# Reshaping a minibinder against the antitoxin RelB

The surface covered by this binder combined an arginine-rich helical face with a neighboring patch formed partly by the target's N-terminal residues. It belongs to the addiction module antitoxin RelB from Candidatus Peregrinibacteria, and the sequence used may represent just one domain of that protein.

Target sequence: MAFRSSAKRDLARIARPLRRTILAACRDVFDDWAIGKPLRGPLSGYRMHRAGVYRILYAVRESASIEIVAIGHRKDIYERVTK

The binder was a helical protein of 94 residues that met the target with its third helix, fourth helix and C-terminal tail.

Starting binder: SKEEKALKNEYKILKKLLRKNAKTMTREEIINYIAFLKAIKKYLKGKSASALWKLHRAADKLAKALKKAGNKKMLKVLEKVIDIIEKEIIKKFQ

Co-folded model of the target and the binder:
């Protein structure tokens, strides 16, 4: 599992109690990458997992290697990637 | 690393605190505290990604047990250790 630079920046902006919830959700993805829903259209090849009101956008690479791409509200993630 | 050295130091402190406070702790607190100590030791020995995430889970379970028991003093101690663990997670998974 790796955090993309964008995901690290997202984490740095999130307050400690919420960050703890998000990292617990990242732990769930590490344990079972299939837990998130596969996305379609412009986000095809990505999966999305819920962490409270936040979403974790990730990709599964070769050898089931996981990359955490973005963390944020669903609307914000779609806007950043579709623009 | 800085976080590994800090975690070694916290492990020693946490062992002493368990010995000092065990008689006043609930069974659930003690079970999760021991599991947390074992998870720290396992991570420090092998330093694998899997061991680090298991350590993070053990910390969460202990935090829940401490909160349920109203053990505010120990919960504050644990929160400092969780900060170290989470910094290690972000650093390790570049």

The structures here are models, and every effect on binding is a prediction drawn from them, not a measurement.

At the start, Trp53 on binder helix 3 lay against the target's Met1, Cys26, Arg27 and Phe30, while the binder's His56, Arg57 and Asp60 gathered around that same arginine. On helix 4, Glu79, Asp83 and Glu86 faced target Arg16 and Arg20. In the tail, Phe93 shared a backbone hydrogen bond with target Phe3.

A script chose the swaps, all in the binder. Each design was built from and compared with the current lead, meaning the best design so far.

## 1. W53Y and I82P

What W53Y with I82P produced was far weaker predicted binding. Trp53 had filled the site by target Phe30, and Ile82 on helix 4 had leaned on target Arg20. The variant could not be placed reliably, so its contacts were unknown. Tyrosine offers a smaller ring, and proline lacks the backbone NH that a helix needs, so either swap could have been responsible. The starting design remained the current lead.

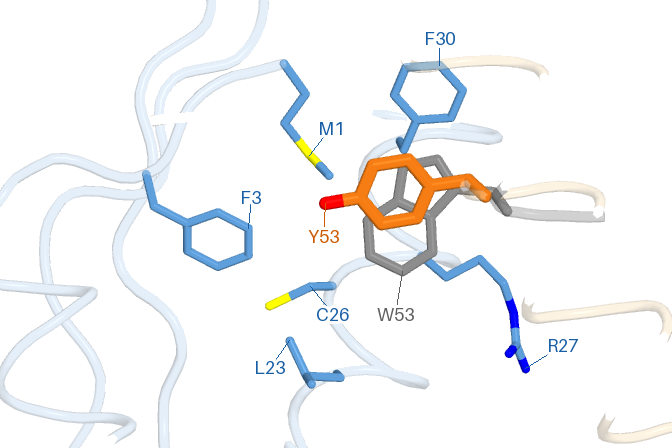
W53Y is shown near target Met1, Cys26, Arg27 and Phe30, with the old side chain gray, the new one orange and target residues blue. Here and below, any dashes link polar atoms that lie close in one sampled model; some don't hold up in repeat predictions, and the text doesn't count them.

## 2. W53H and H56R

The predicted effect of W53H with H56R on binding was severely detrimental. His56 had touched target Leu23 and Ala24 and hydrogen-bonded to target Arg27, but no dependable arrangement emerged after the swaps. Histidine at 53 supplies less nonpolar surface than tryptophan, and arginine at 56 may have been repelled by the target's arginines. Neither was kept.

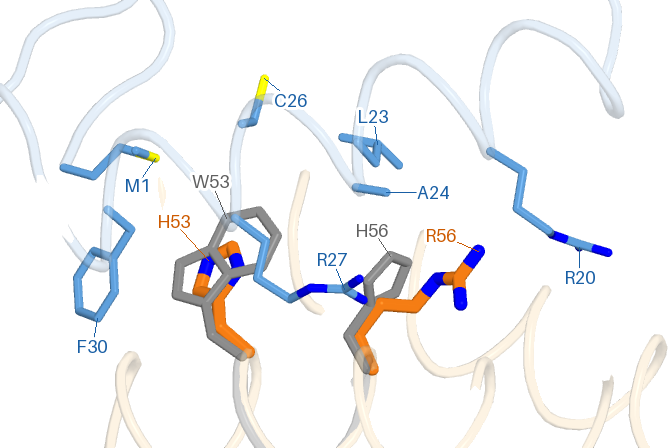
W53H and H56R are overlaid on the earlier pose, beside target Leu23, Ala24, Arg27 and Phe30.

## 3. H56F and I90L

Binding was modeled for H56F with I90L, a pair that hurt it badly. Phe56 lay against target Arg20, Leu23 and Ala24, without histidine's hydrogen bonds to target Arg27. On helix 4, Ile90 had only grazed target Lys8 and Leu11, whereas Leu90 settled against target Phe3 and Leu11.

Helix 4 gained other contacts, but on helix 3, Trp53 lost target Cys26 and Arg57 lost its salt bridge to target Asp31. Those losses may have outweighed the gains. The pair was dropped.

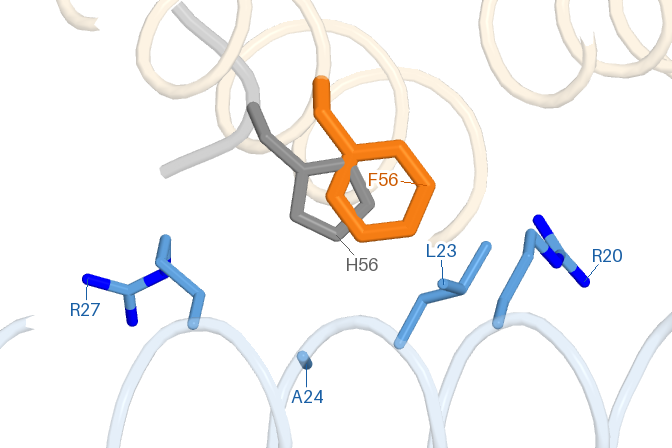
H56F appears with target Arg20, Leu23, Ala24 and Arg27.

## 4. H56V

In the H56V variant, the computed interaction with the target was greatly weakened. Its placement was too uncertain to reveal new contacts, but this lone swap tied the loss to position 56. Valine's side chain cannot replace histidine's hydrogen bonding to target Arg27, and its beta-branched shape suits helices poorly. Either could explain why the current lead stood.

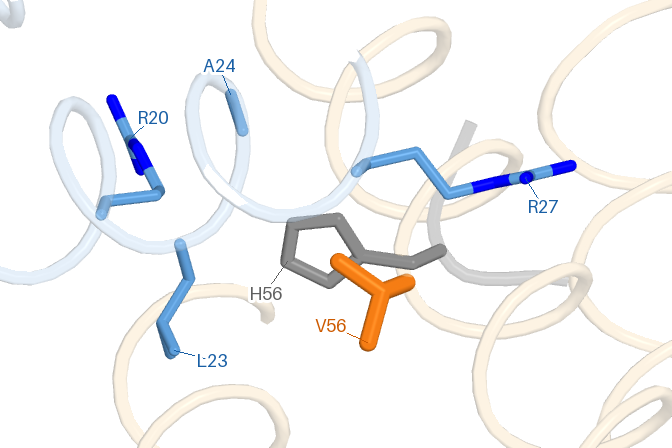
H56V is drawn beside target Arg20, Leu23, Ala24 and Arg27.

## 5. W53L and V81A

In predicted binding, the variant with W53L and V81A underperformed the current lead. Leu53 still reached target Met1, Arg27 and Phe30 but missed Cys26, and binder His56 lost its backbone hydrogen bond with target Arg27. Leucine probably filled the tryptophan's site only partly. Position 81 on helix 4 had no lasting target contact in either form, though an effect on the binder's fold remained possible. Both swaps were discarded.

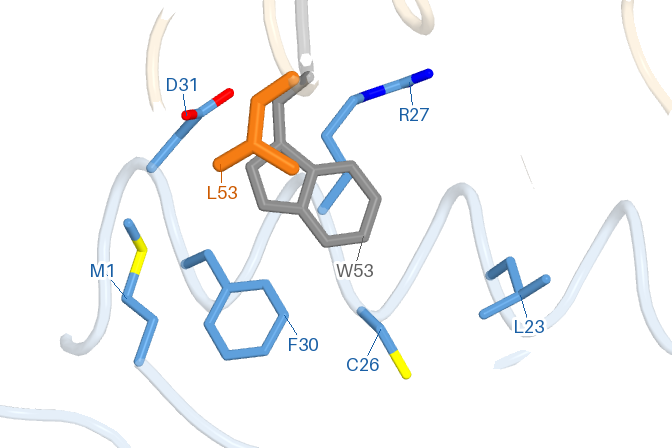
W53L sits among target Met1, Cys26, Arg27 and Phe30.

## 6. H56D and Q94V

What H56D with Q94V produced was tighter predicted binding. Asp56 exchanged histidine's contacts for salt bridges with target Arg20 and Arg27, and binder Glu86 gained a bridge to target Arg16. At the tail's end, Val94 touched target Lys8 just as glutamine had.

A carboxylate between arginines offers both opposite charge and hydrogen-bond acceptors, which phenylalanine, valine and arginine at this position could not. That made Asp56 the likelier contributor, although it was not tested alone. This design became the current lead.

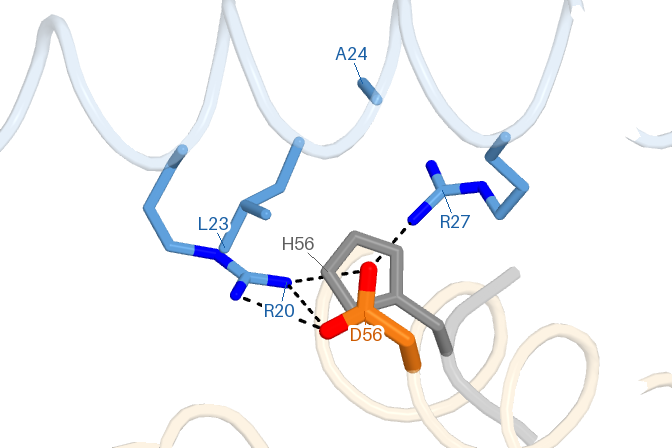
H56D is shown with target Arg20, Leu23, Ala24 and Arg27.

## 7. R57H and I89E

The modeled effect of R57H with I89E on binding was strongly detrimental. Binder Arg57 had sat close to the like charge of target Arg27, but it had also bridged to target Asp31. Ile89 on helix 4 had rested on target Phe3. The variant had no trustworthy placement, leaving the removed positive charge and a new charge beside an aromatic ring as possible causes. The current lead was retained.

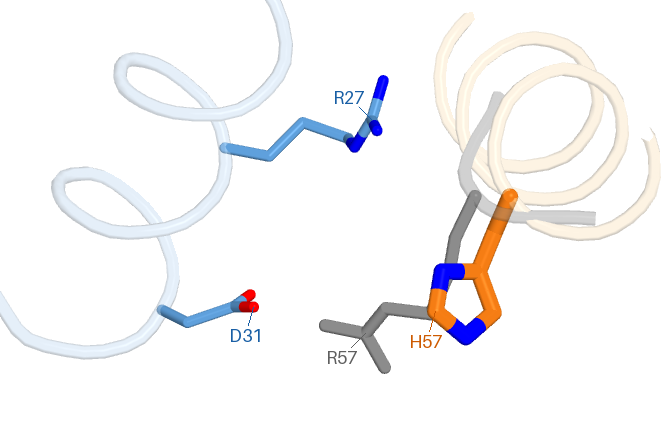
R57H appears beside target Arg27 and Asp31.

## 8. W53A and E86Y

Binding was computed for W53A with E86Y, which together hurt it greatly. Alanine removed the ring that had occupied the site by target Phe30. Tyrosine removed the charge with which Glu86 had engaged target Arg16, Arg19 and Arg20. No reliable complex emerged, plausibly because both contacting helices were disturbed at once. Neither swap went forward.

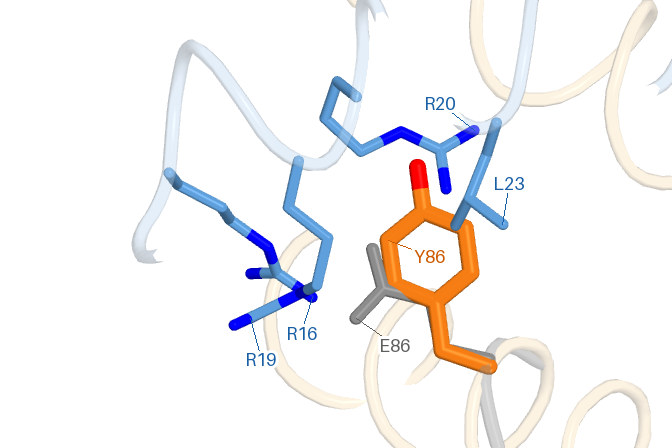
E86Y is overlaid on the earlier pose, near target Arg16, Arg19, Arg20 and Leu23.

## 9. I90L

In the I90L variant, the predicted interaction with the target was strengthened. Ile90 had lain against target Lys8 and Leu11, whereas Leu90 met target Phe3 and made a backbone hydrogen bond with Lys8. Leucine branches farther from the backbone, which may have suited both the helix and the reach to that ring.

Leu90 joined the current lead. Its success alone suggested that H56F had been the liability in design 3, a reminder that a losing pair can hide a useful swap.

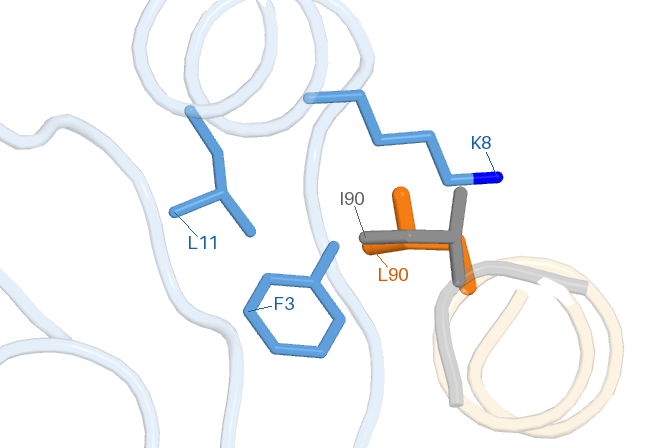
I90L is drawn with target Phe3, Lys8 and Leu11.

## 10. E79Y and V94Q

The variant with E79Y and V94Q outperformed the current lead in modeled binding. Glu79 had made a backbone hydrogen bond with target Arg16, and Tyr79 instead lay against that residue. Aromatic rings pair well with arginine's flat guanidinium group, which may have compensated for binder Ile82 and Glu86 losing touch with it.

Position 94 only brushed target Ala2 and Lys8 in either form, so tyrosine was the more plausible cause, though unproven. Both swaps were carried forward, restoring the original Gln94.

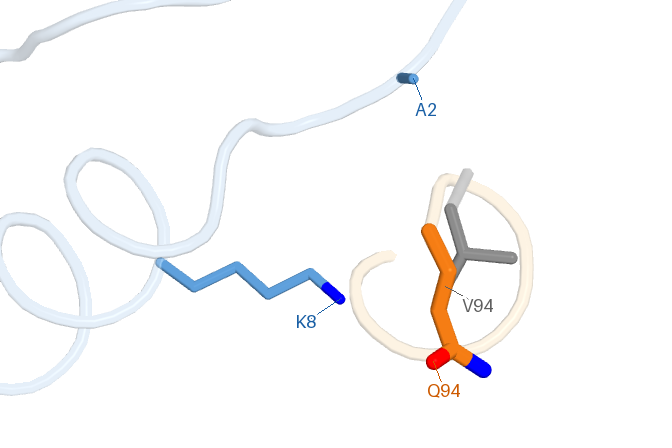
V94Q is shown near target Ala2 and Lys8.

## 11. A35K and D56H

What A35K with D56H produced was much weaker computed binding. His56 recovered its old contacts with target Leu23, Ala24 and Arg27, but aspartate's salt bridges vanished, as did the bridge from binder Asp60 to target Arg20. Position 35 on helix 2 made no sustained target contact before or after. The result supported the case for negative charge at 56, although an indirect effect of Lys35 could not be excluded. The current lead stood.

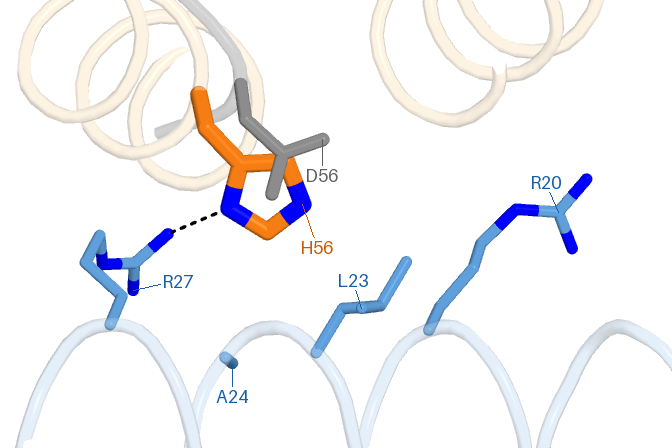
D56H appears among target Arg20, Leu23, Ala24 and Arg27.

## 12. D60Q and Q94D

The expected effect of D60Q with Q94D on binding was highly detrimental. Asp60 had bridged to target Arg20 and Arg27, while neutral Gln60 merely rested against Arg20. Asp94 gained a salt bridge to target Lys8, but binder Tyr79 lost target Arg16. A charge pair at the chain's end was probably poor compensation for those at the center of the interface. Both swaps were dropped.

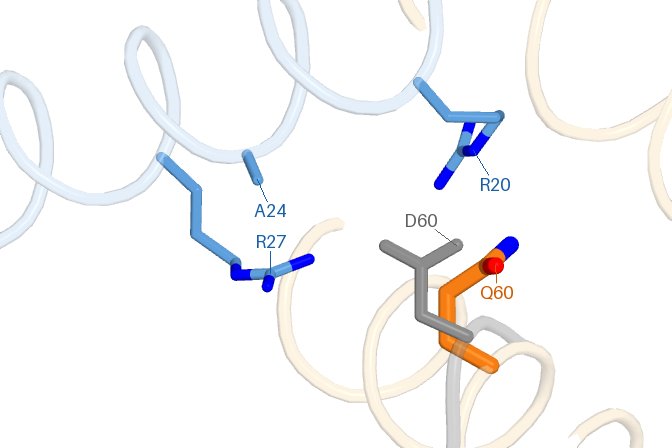
D60Q is drawn beside target Arg20, Ala24 and Arg27.

## 13. R57L and D60L

Binding was predicted for R57L with D60L, a combination that hurt it severely. Leu57 kept contact with target Arg27 but could not bridge to target Asp31. Leu60 hardly reached Arg27 and lacked aspartate's salt bridges. Leucine favors helices, but this stretch of the target seemed to call for complementary charges. The current lead was unchanged.

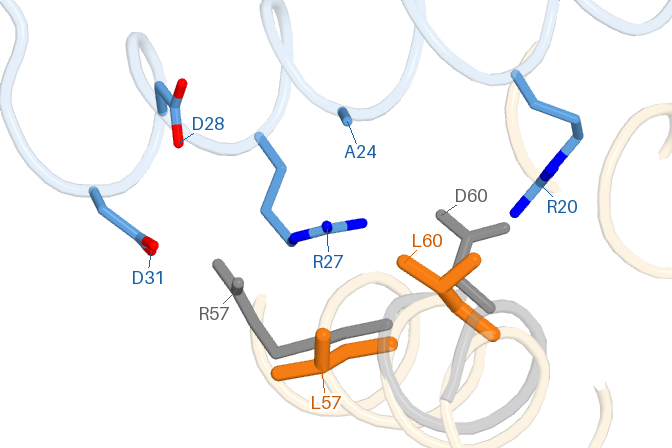
R57L and D60L are shown with target Arg20, Arg27, Asp28 and Asp31.

## 14. D60E and I82V

In the variant with D60E and I82V, the modeled interaction was weakened. Glu60 kept the salt bridge to target Arg20 but lost the one to Arg27, while the smaller Val82 still touched target Arg20. Glutamate's extra methylene may have carried the charge out of position, although valine's reduced surface could also have mattered. Neither swap was kept.

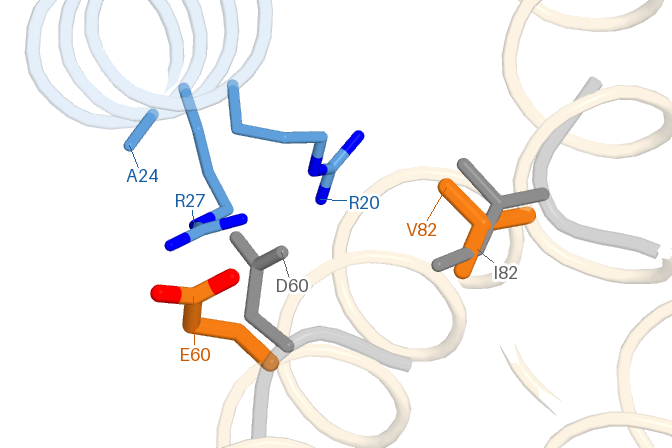
D60E and I82V appear near target Arg20, Ala24 and Arg27.

## 15. D83S and E86P

Predicted binding for the variant with D83S and E86P fell far short of the current lead's. Asp83 had paired with target Arg16, and Glu86 with target Arg19 and Arg20. The new contacts could not be established. Removing these charges and putting proline inside helix 4 were both plausible causes, and the pair was discarded.

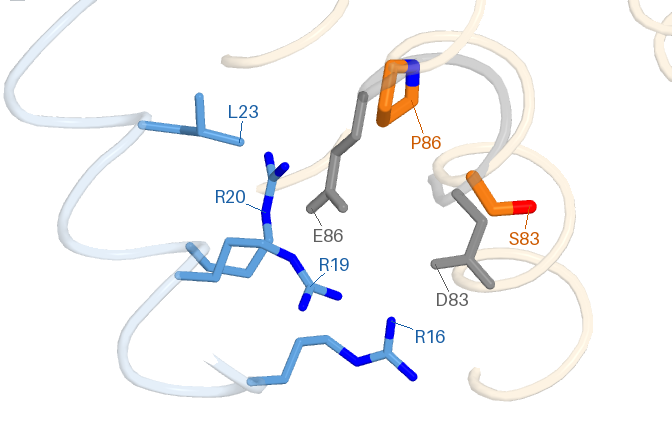
E86P and D83S are overlaid on the earlier pose, beside target Arg16, Arg19, Arg20 and Leu23.

## 16. Q94Y

What Q94Y produced was far weaker predicted binding. Gln94 had skimmed target Ala2 and Lys8, Tyr94 skimmed only Ala2, and binder Leu90 gained contact with target Leu11. These small changes did not explain so large a loss. The current lead kept its glutamine.

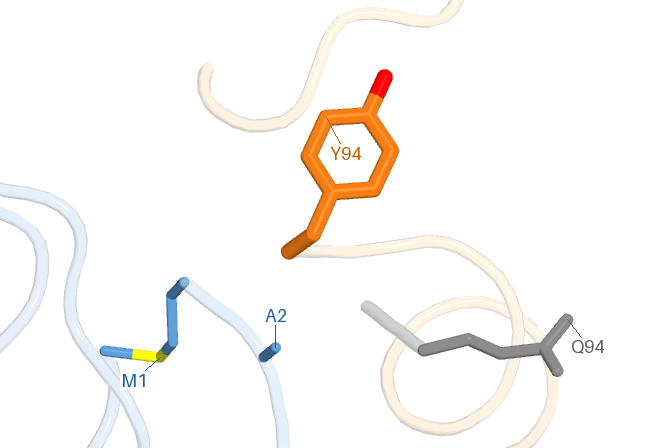
Q94Y is shown near target Met1 and Ala2, with the old binder laid onto the new pose.

## 17. W53M and Y79E

The computed effect of W53M with Y79E on binding was detrimental. Met53 retained target Arg27 and Phe30 but gave up tryptophan's contacts with target Met1, Phe3 and Cys26. Glu79 scarcely met target Arg16, although binder Ile82 and Glu86 regained contact with it. The loss of either aromatic surface could have accounted for the decline, and neither swap was adopted.

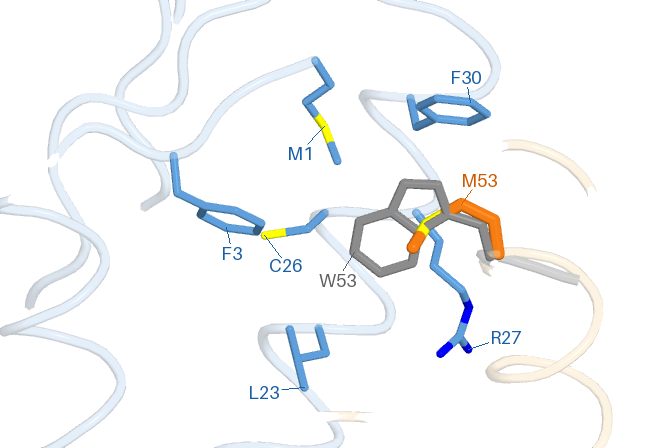
W53M sits among target Met1, Phe3, Cys26, Arg27 and Phe30.

## The resulting binder

Design 10 was the best overall, with far better predicted binding than the start. It carried H56D, E79Y and I90L.

Final binder: SKEEKALKNEYKILKKLLRKNAKTMTREEIINYIAFLKAIKKYLKGKSASALWKLDRAADKLAKALKKAGNKKMLKVLYKVIDIIEKEILKKFQ

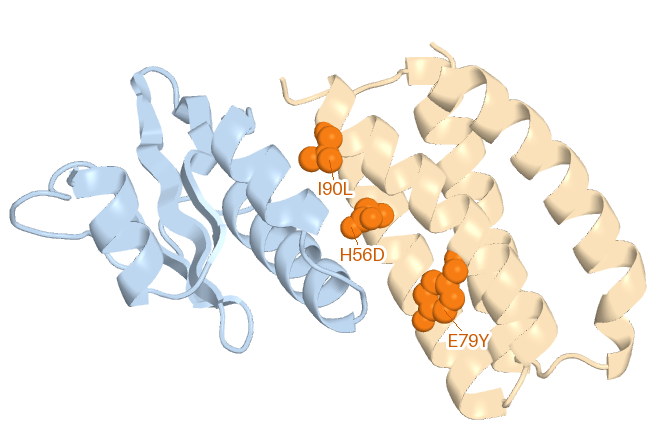
The whole final complex shows the target in pale blue and the binder in pale orange, with the H56D, E79Y and I90L side chains as orange spheres.

## What this target wants from a binder

The predictions favored acidic side chains along the target's arginines. Short aspartates at binder positions 56 and 60 each engaged target Arg20 and Arg27, while the binder's Asp83 and Glu86 covered target Arg16, Arg19 and Arg20 between them. Binder Arg57 supplied the opposite charge for target Asp31.

Around these charges, the models favored well-fitted nonpolar surfaces on the binder: a broad tryptophan at 53 by target Phe30, Leu90 and Phe93 against target Phe3, Ile82 against target Arg20, and probably Tyr79 against target Arg16.

They argued against smaller residues at 53, nonpolar or positive residues at 56, neutral or longer residues at 60, prolines in helix 4 and tyrosine at 94. Of these warnings, only H56V and Q94Y rested on single swaps, and the others were inferred from pairs.